# Tuning a minibinder against a DUF192 protein

The target was a DUF192 domain-containing protein from Gammaproteobacteria. Its binding site combined hydrophobic strand residues with a loop of proline, glycine and alanine, bordered by several arginines.

Target sequence: MIMRILLLIFVTISVNANTNFIEANIGTKELMLEVANTQALRSKGLMDVKELNEDRGMIFFWPGAARRCMWMKDTYIELSVAFINREKKIVEIFDLEPENLESVCSSSRDIIAAIEMNKGWFSKNDIELLSKVELP

The starting design, a three-helix minibinder of 65 residues: QLFKDNYEDPDEFMEANTQVREQLREQGMDDAAERDKLIRANMTEEHQALFNQWILKLVGASKFQ

Modelled complex:
Amino acid sequence: MIMRILLLIFVTISVNANTNFIEANIGTKELMLEVANTQALRSKGLMDVKELNEDRGMIFFWPGAARRCMWMKDTYIELSVAFINREKKIVEIFDLEPENLESVCSSSRDIIAAIEMNKGWFSKNDIELLSKVELP
Amino acid sequence: QLFKDNYEDPDEFMEANTQVREQLREQGMDDAAERDKLIRANMTEEHQALFNQWILKLVGASKFQ
């Protein structure tokens, strides 16, 4: 009893970095996401990244809910983006073309976050619209 | 101005932020980037801290390898 509790506490570790990562689940699929929670981090996004390992990506957070736009300036890998509403549900998914300067925007004004993954990741993993994003 | 100086918790600030954005749009500021710029110009360090606290509530303690 006591030994199990102590072991679980030992596994939890504090974050010490300027770059934060979180685990998330969508259905049965686990993903590891770099967090963009400032204007600077959101603007940089995945610029100059040459590859993403499978099941790795980025989650963007914004203060408040609103319509959100993404672009692929200086972004060379193929990506898909899922827009997430206040209920933590995926409401829109788009493929993003490398280096495209045209913004891809949500139609919903209820967006609090977006997840970028390798192009086709959502389809490959049978992620449908209204899927809930489970955050720890 | 756009926001109170103090909010009791992160959810209150996030809700206020959403309401301000919608009010600006209803008043004719149709460009999302323009609204976002104005919101950022009116957020204090305390507001940024509330937003970061909201993220932590949403995702729990960060874990890294």

Each trial mutated the best binder so far, the incumbent, which was replaced only when a variant ranked higher. All structures and binding changes were computed by a predictive model, not measured.

## Trial 1: R25E

Binder R25, in helix 1, lay against target R109, putting two positive charges close together. With glutamate there, predicted affinity decreased. The variant had no reliable pose to show why an apparently sensible charge swap fell short.

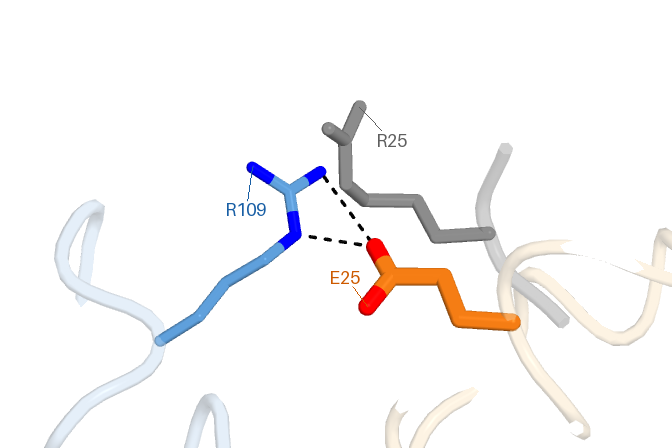
R25E beside target R109, with the old side chain in gray, the new one in orange and the target in blue. These views use one predicted model apiece and draw its polar contacts as dashes; some don't hold up in repeat predictions, and the text doesn't count them.

## Trial 2: F51H

In the binder's helix 3, F51 nestled against target F61, W62 and P63. The histidine variant ranked far lower and could not be placed with confidence. A smaller, more polar ring probably suited this hydrophobic patch poorly.

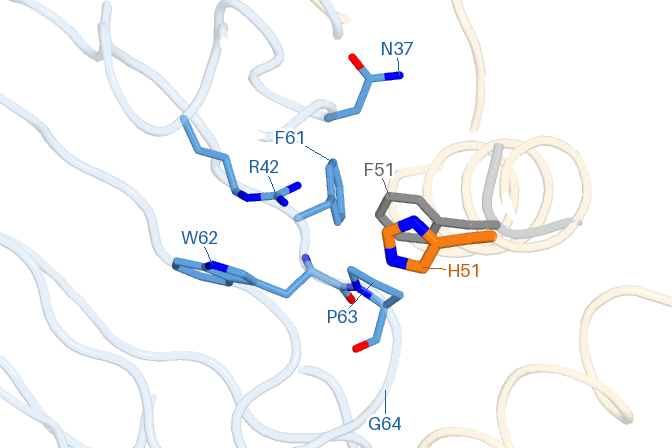
F51H overlaid on the incumbent's pose, near target F61, W62 and P63.

## Trial 3: R21I/F64A

Binder R21 hydrogen-bonded to the backbone of target P63 and sat near target R68, while F64 in the binder's tail touched target N20. The modelled interaction became much weaker. With no trustworthy pose and two simultaneous mutations, the loss could not be assigned to either.

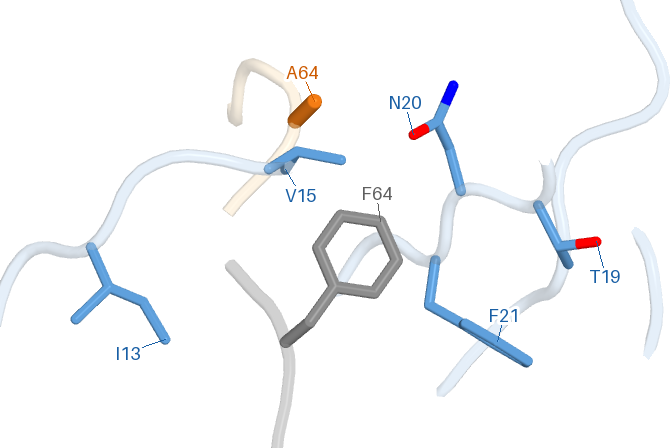
F64A superimposed on the incumbent's pose, with target T19, N20 and F21.

## Trial 4: G60W

Binder G60, in the loop after helix 3, had no consistent contact with the target. Tryptophan sharply decreased predicted affinity and left the binding mode uncertain. The loop may have needed glycine's backbone freedom, or lacked room for so large a ring.

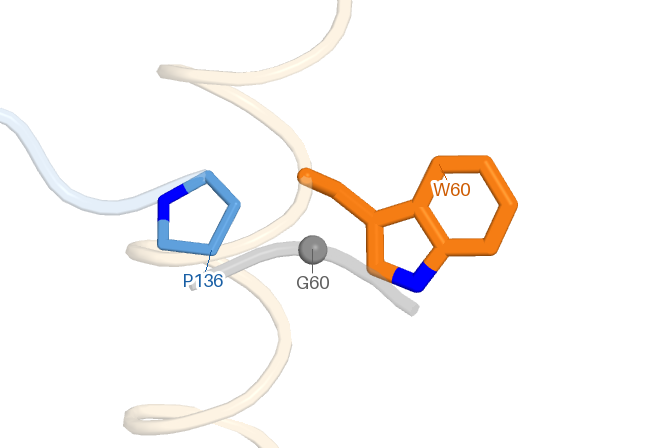
G60W shown with target P136.

## Trial 5: F51L/I55H

Two neighbors on the binder's helix 3 changed together: F51, which rested on target F61, W62 and P63, and I55, which met target N37 and F61. The variant ranked far below the incumbent, and no convincing complex emerged. Losing a ring and adding polarity plausibly disrupted the packing around target F61, though either mutation might have sufficed.

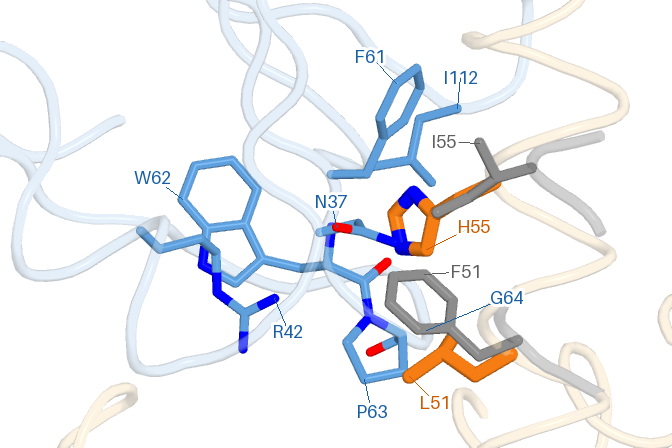
F51L/I55H laid over the incumbent's pose, near target N37, F61, W62 and P63.

## Trial 6: M14T/T18L

Binder M14 touched target P63 and G64, and binder T18 hydrogen-bonded to the backbone of target A65. Together, the mutations were expected to hurt binding badly. The pose was unresolved, but leucine has no hydroxyl for that bond and threonine lacks methionine's reach, so either could have loosened helix 1 from the target loop.

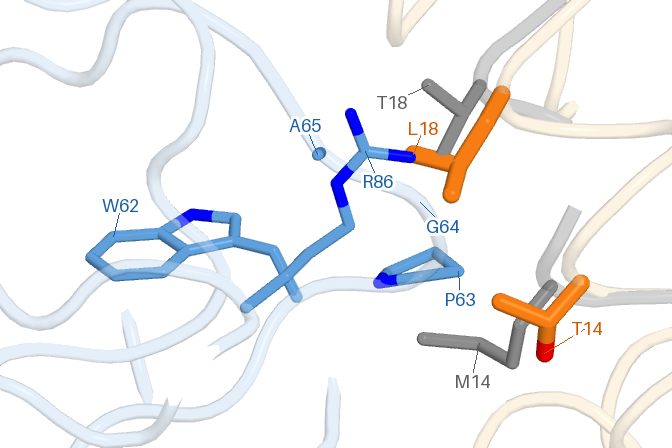
M14T/T18L overlaid on the incumbent's pose, alongside target P63, G64 and A65.

## Trial 7: F51S

Serine replaced binder F51, removing the ring that lay on target F61, W62 and P63. Predicted affinity fell steeply, and the binder's placement became unreliable. As with histidine, the likely cause was too little nonpolar surface to cover the patch.

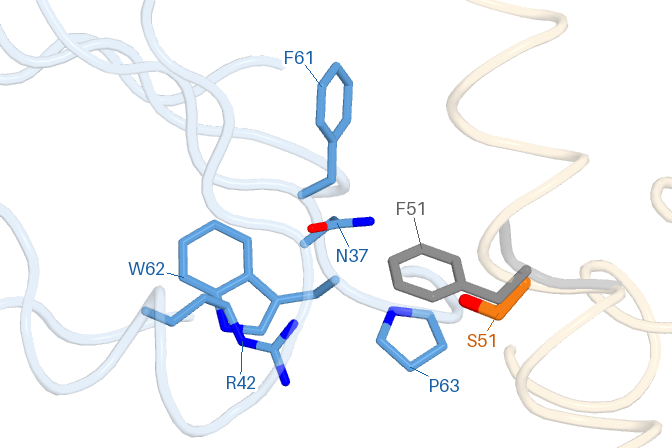
F51S mapped onto the incumbent's pose, facing target F61, W62 and P63.

## Trial 8: R40S

R40, in the binder's helix 2, leaned on target Q39. The serine variant ranked higher and became the incumbent.

Serine kept that contact, while binder D36 switched its salt bridge from target R68 to R42. Binder R21 gained packing against target A66 and R68, although helix 3 gave up some contact. Removing a long, positive side chain near an arginine-rich surface may have eased crowding or repulsion.

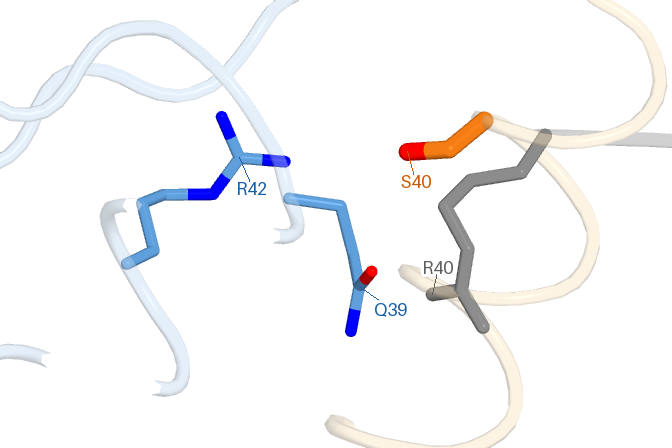
R40S next to target Q39 and R42.

## Trial 9: I55N

Binder I55 sat against the ring of target F61. Asparagine made the modelled interaction far weaker, with no dependable pose. Because the two side chains are similar in size, the result pointed to a need for hydrophobic character here.

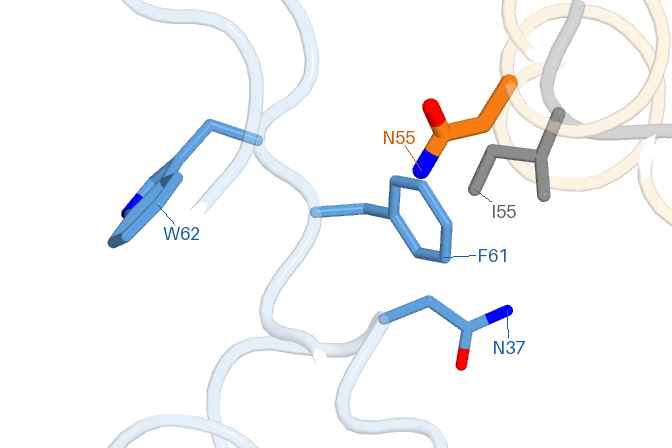
I55N with target N37, F61 and W62.

## Trial 10: M43V/F64Y

Both mutations fell in binder loops, where M43 contacted target P63 and F64 contacted target N20 and V35. Predicted affinity decreased. Valine made no lasting contact, tyrosine retained only target V35, and binder D36 returned to target R68 from R42. Reduced packing was a plausible cause, but neither mutation was tested alone.

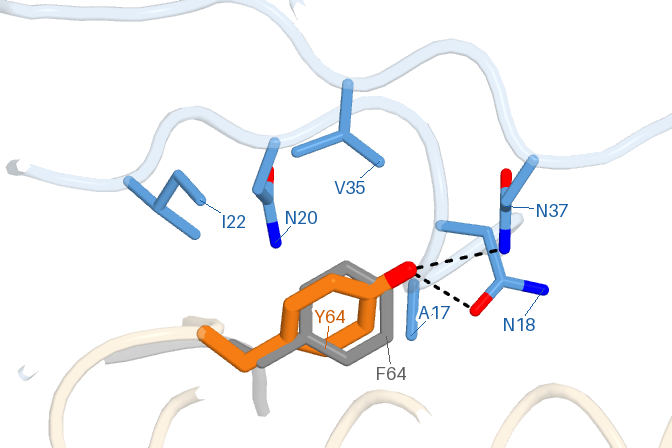
F64Y near target N20, I22 and V35.

## Trial 11: N17M/L58F

Binder N17 bordered target P63 and G64, while binder L58 reached target K88 and L135. Predicted affinity increased greatly, and both mutations were carried forward.

The new phenylalanine fitted among target F61, K88, I112 and L135, with a backbone hydrogen bond to K88. The methionine lay on target P63, as did binder F13, and binder M14 now reached target I112. Broader hydrophobic coverage from two helices probably explained the gain, with the credit belonging to the pair.

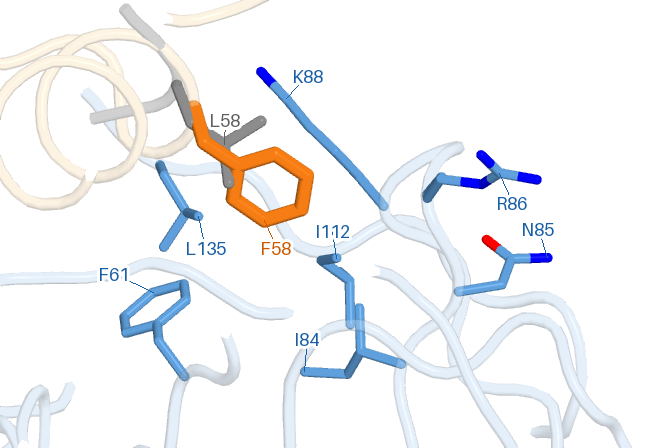
L58F among target F61, K88, I112 and L135.

## Trial 12: R21Q/A33E

Binder R21 hydrogen-bonded to the target's P63 backbone and pressed against its G64, A66 and R68. Binder A33 had no regular partner. The double mutant ranked higher and took over as incumbent.

Glutamine kept only the contact with target A66, and glutamate just grazed target Q39 and S43. Packing did not explain the improvement. Both mutations made the binder more negative, which may have suited the site's arginines.

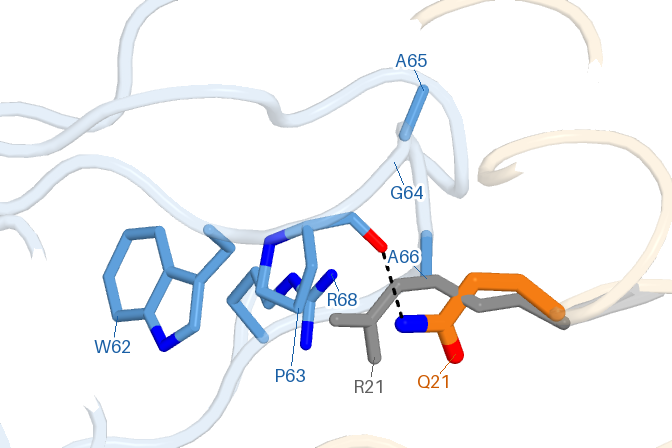
R21Q beside target P63, G64, A66 and R68.

## Trial 13: F58D/Q65N

Binder F58 contacted target F61, K88 and I112. The binder's terminal Q65 touched target F21 and E23, pairing backbones with F21. These mutations weakened the modelled interaction.

Aspartate formed a salt bridge with target K88 but abandoned F61 and I112, and asparagine held no stable contact. The new charge pair apparently could not repay the combined losses.

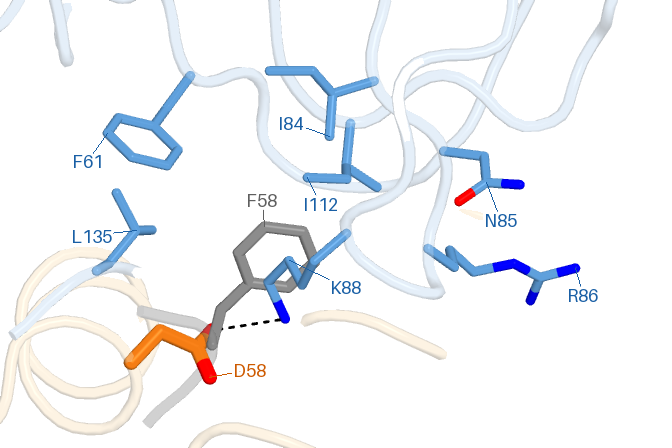
F58D with target F61, K88 and I112.

## Trial 14: R25E/F64S

Binder R25 still faced target R109, and binder F64 now covered target N20, I22 and V35. The variant ranked about level, so the incumbent stayed.

Glutamate made a salt bridge with target R109, serine lost the ring's contacts, and helix 2 shifted its interactions around target R42, R67 and R68. Gains and losses may have cancelled, or neither mutation mattered much here.

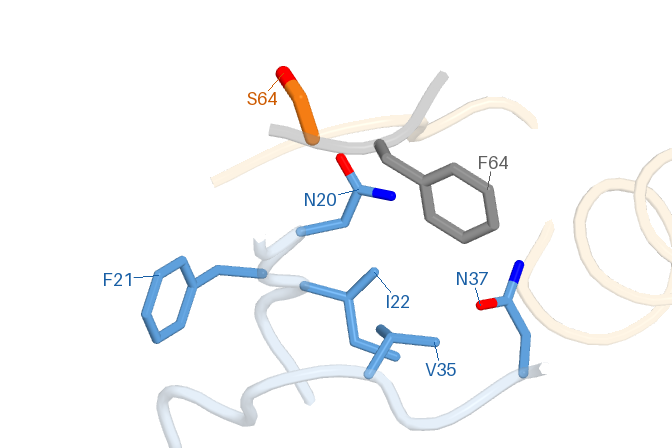
F64S shown with target N20, I22 and V35.

## Trial 15: Q21H/R25E

Along the binder's helix 1, Q21 touched target A66 and R25 touched target R109. Predicted affinity was essentially unchanged, and neither mutation was kept. Histidine added a hydrogen bond to the backbone of target P63, and glutamate again paired with target R109. Such polar bonds compete with water, which might explain why they brought no net benefit.

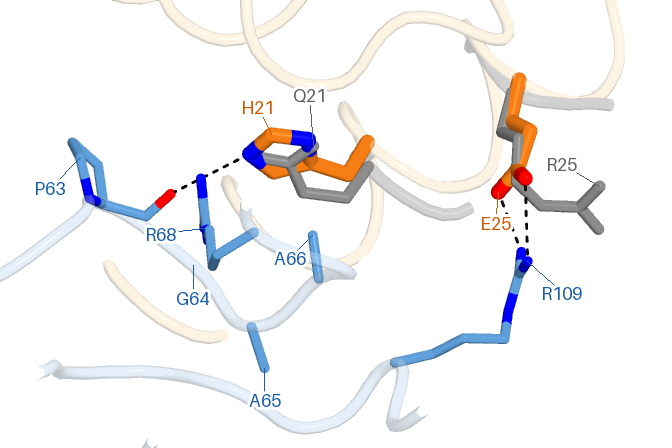
Q21H/R25E near target P63, A66 and R109.

## Trial 16: K37T/V59I

Binder K37 rested on target Q39, and binder V59 on target I22 and L135. The pair was expected neither to help nor to hurt, leaving the incumbent in place. Isoleucine additionally reached target F61, but binder W54 lost touch with that ring and threonine only brushed target Q39. Packing seemed to have been merely redistributed.

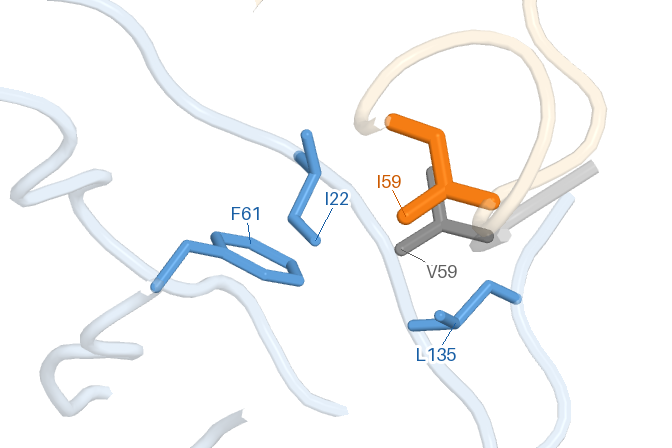
V59I among target I22, F61 and L135.

## Trial 17: A32D/S40G

In the binder's helix 2, A32 skimmed target R67, while S40 touched target Q39 and hydrogen-bonded to target R42. The modelled interaction stayed about as strong, and the incumbent remained. Aspartate settled against target R67 and C69, whereas glycine lost serine's contacts. Either those contacts were dispensable or the aspartate compensated for them.

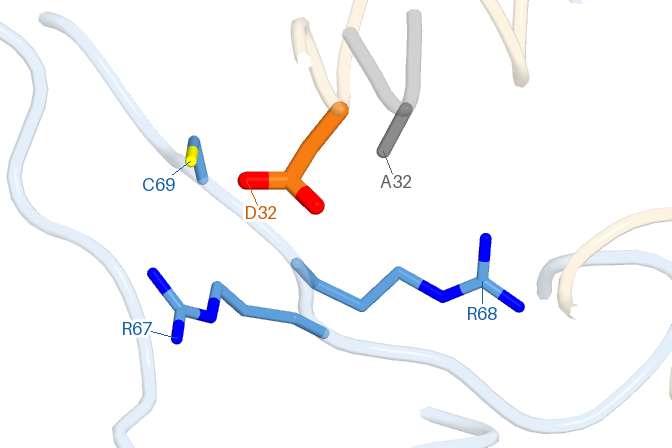
A32D beside target R67, R68 and C69.

## The top-ranked design

The best design came from trial 12. It carried N17M/R21Q/A33E/R40S/L58F, ranked far above the start and had a confidently predicted interface.

Final sequence: QLFKDNYEDPDEFMEAMTQVQEQLREQGMDDAEERDKLISANMTEEHQALFNQWILKFVGASKFQ

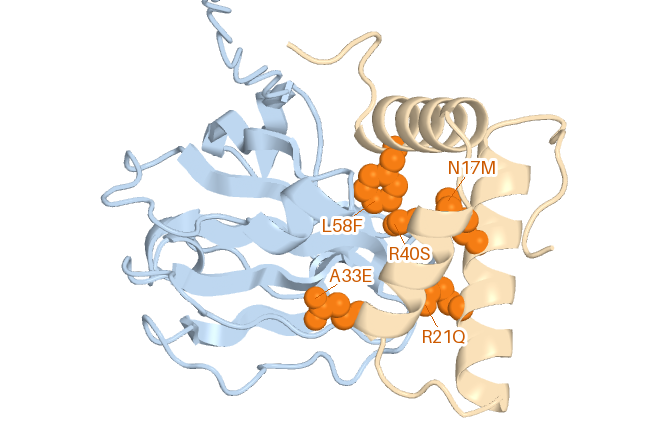
The final complex, with the target in pale blue, the binder in pale orange and the side chains changed from the start as orange spheres.

## What this target wants from a binder

The predictions favored a hydrophobic face on helix 3. Binder F51, W54, I55 and F58 gathered around target F61, while binder V59 covered target I22 and L135. Single mutations gave the clearest evidence, supporting a large nonpolar residue such as phenylalanine at 51 and a hydrophobic one at 55. Phenylalanine at 58 and methionine at 17, the latter on target P63, jointly gave the largest predicted gain.

Around the target's arginines, the predictions generally favored less positive charge on the binder: a small residue at 40, and glutamine at 21 together with glutamate at 33. A new salt bridge was no guarantee, however, since no variant with glutamate at binder position 25 ranked higher.

The changes to avoid, according to the model, were polar residues at binder positions 51 and 55 and tryptophan in place of binder G60. Paired mutations also argued for caution at binder M14, T18 and M43, and against trading the ring of binder F58 for a charge.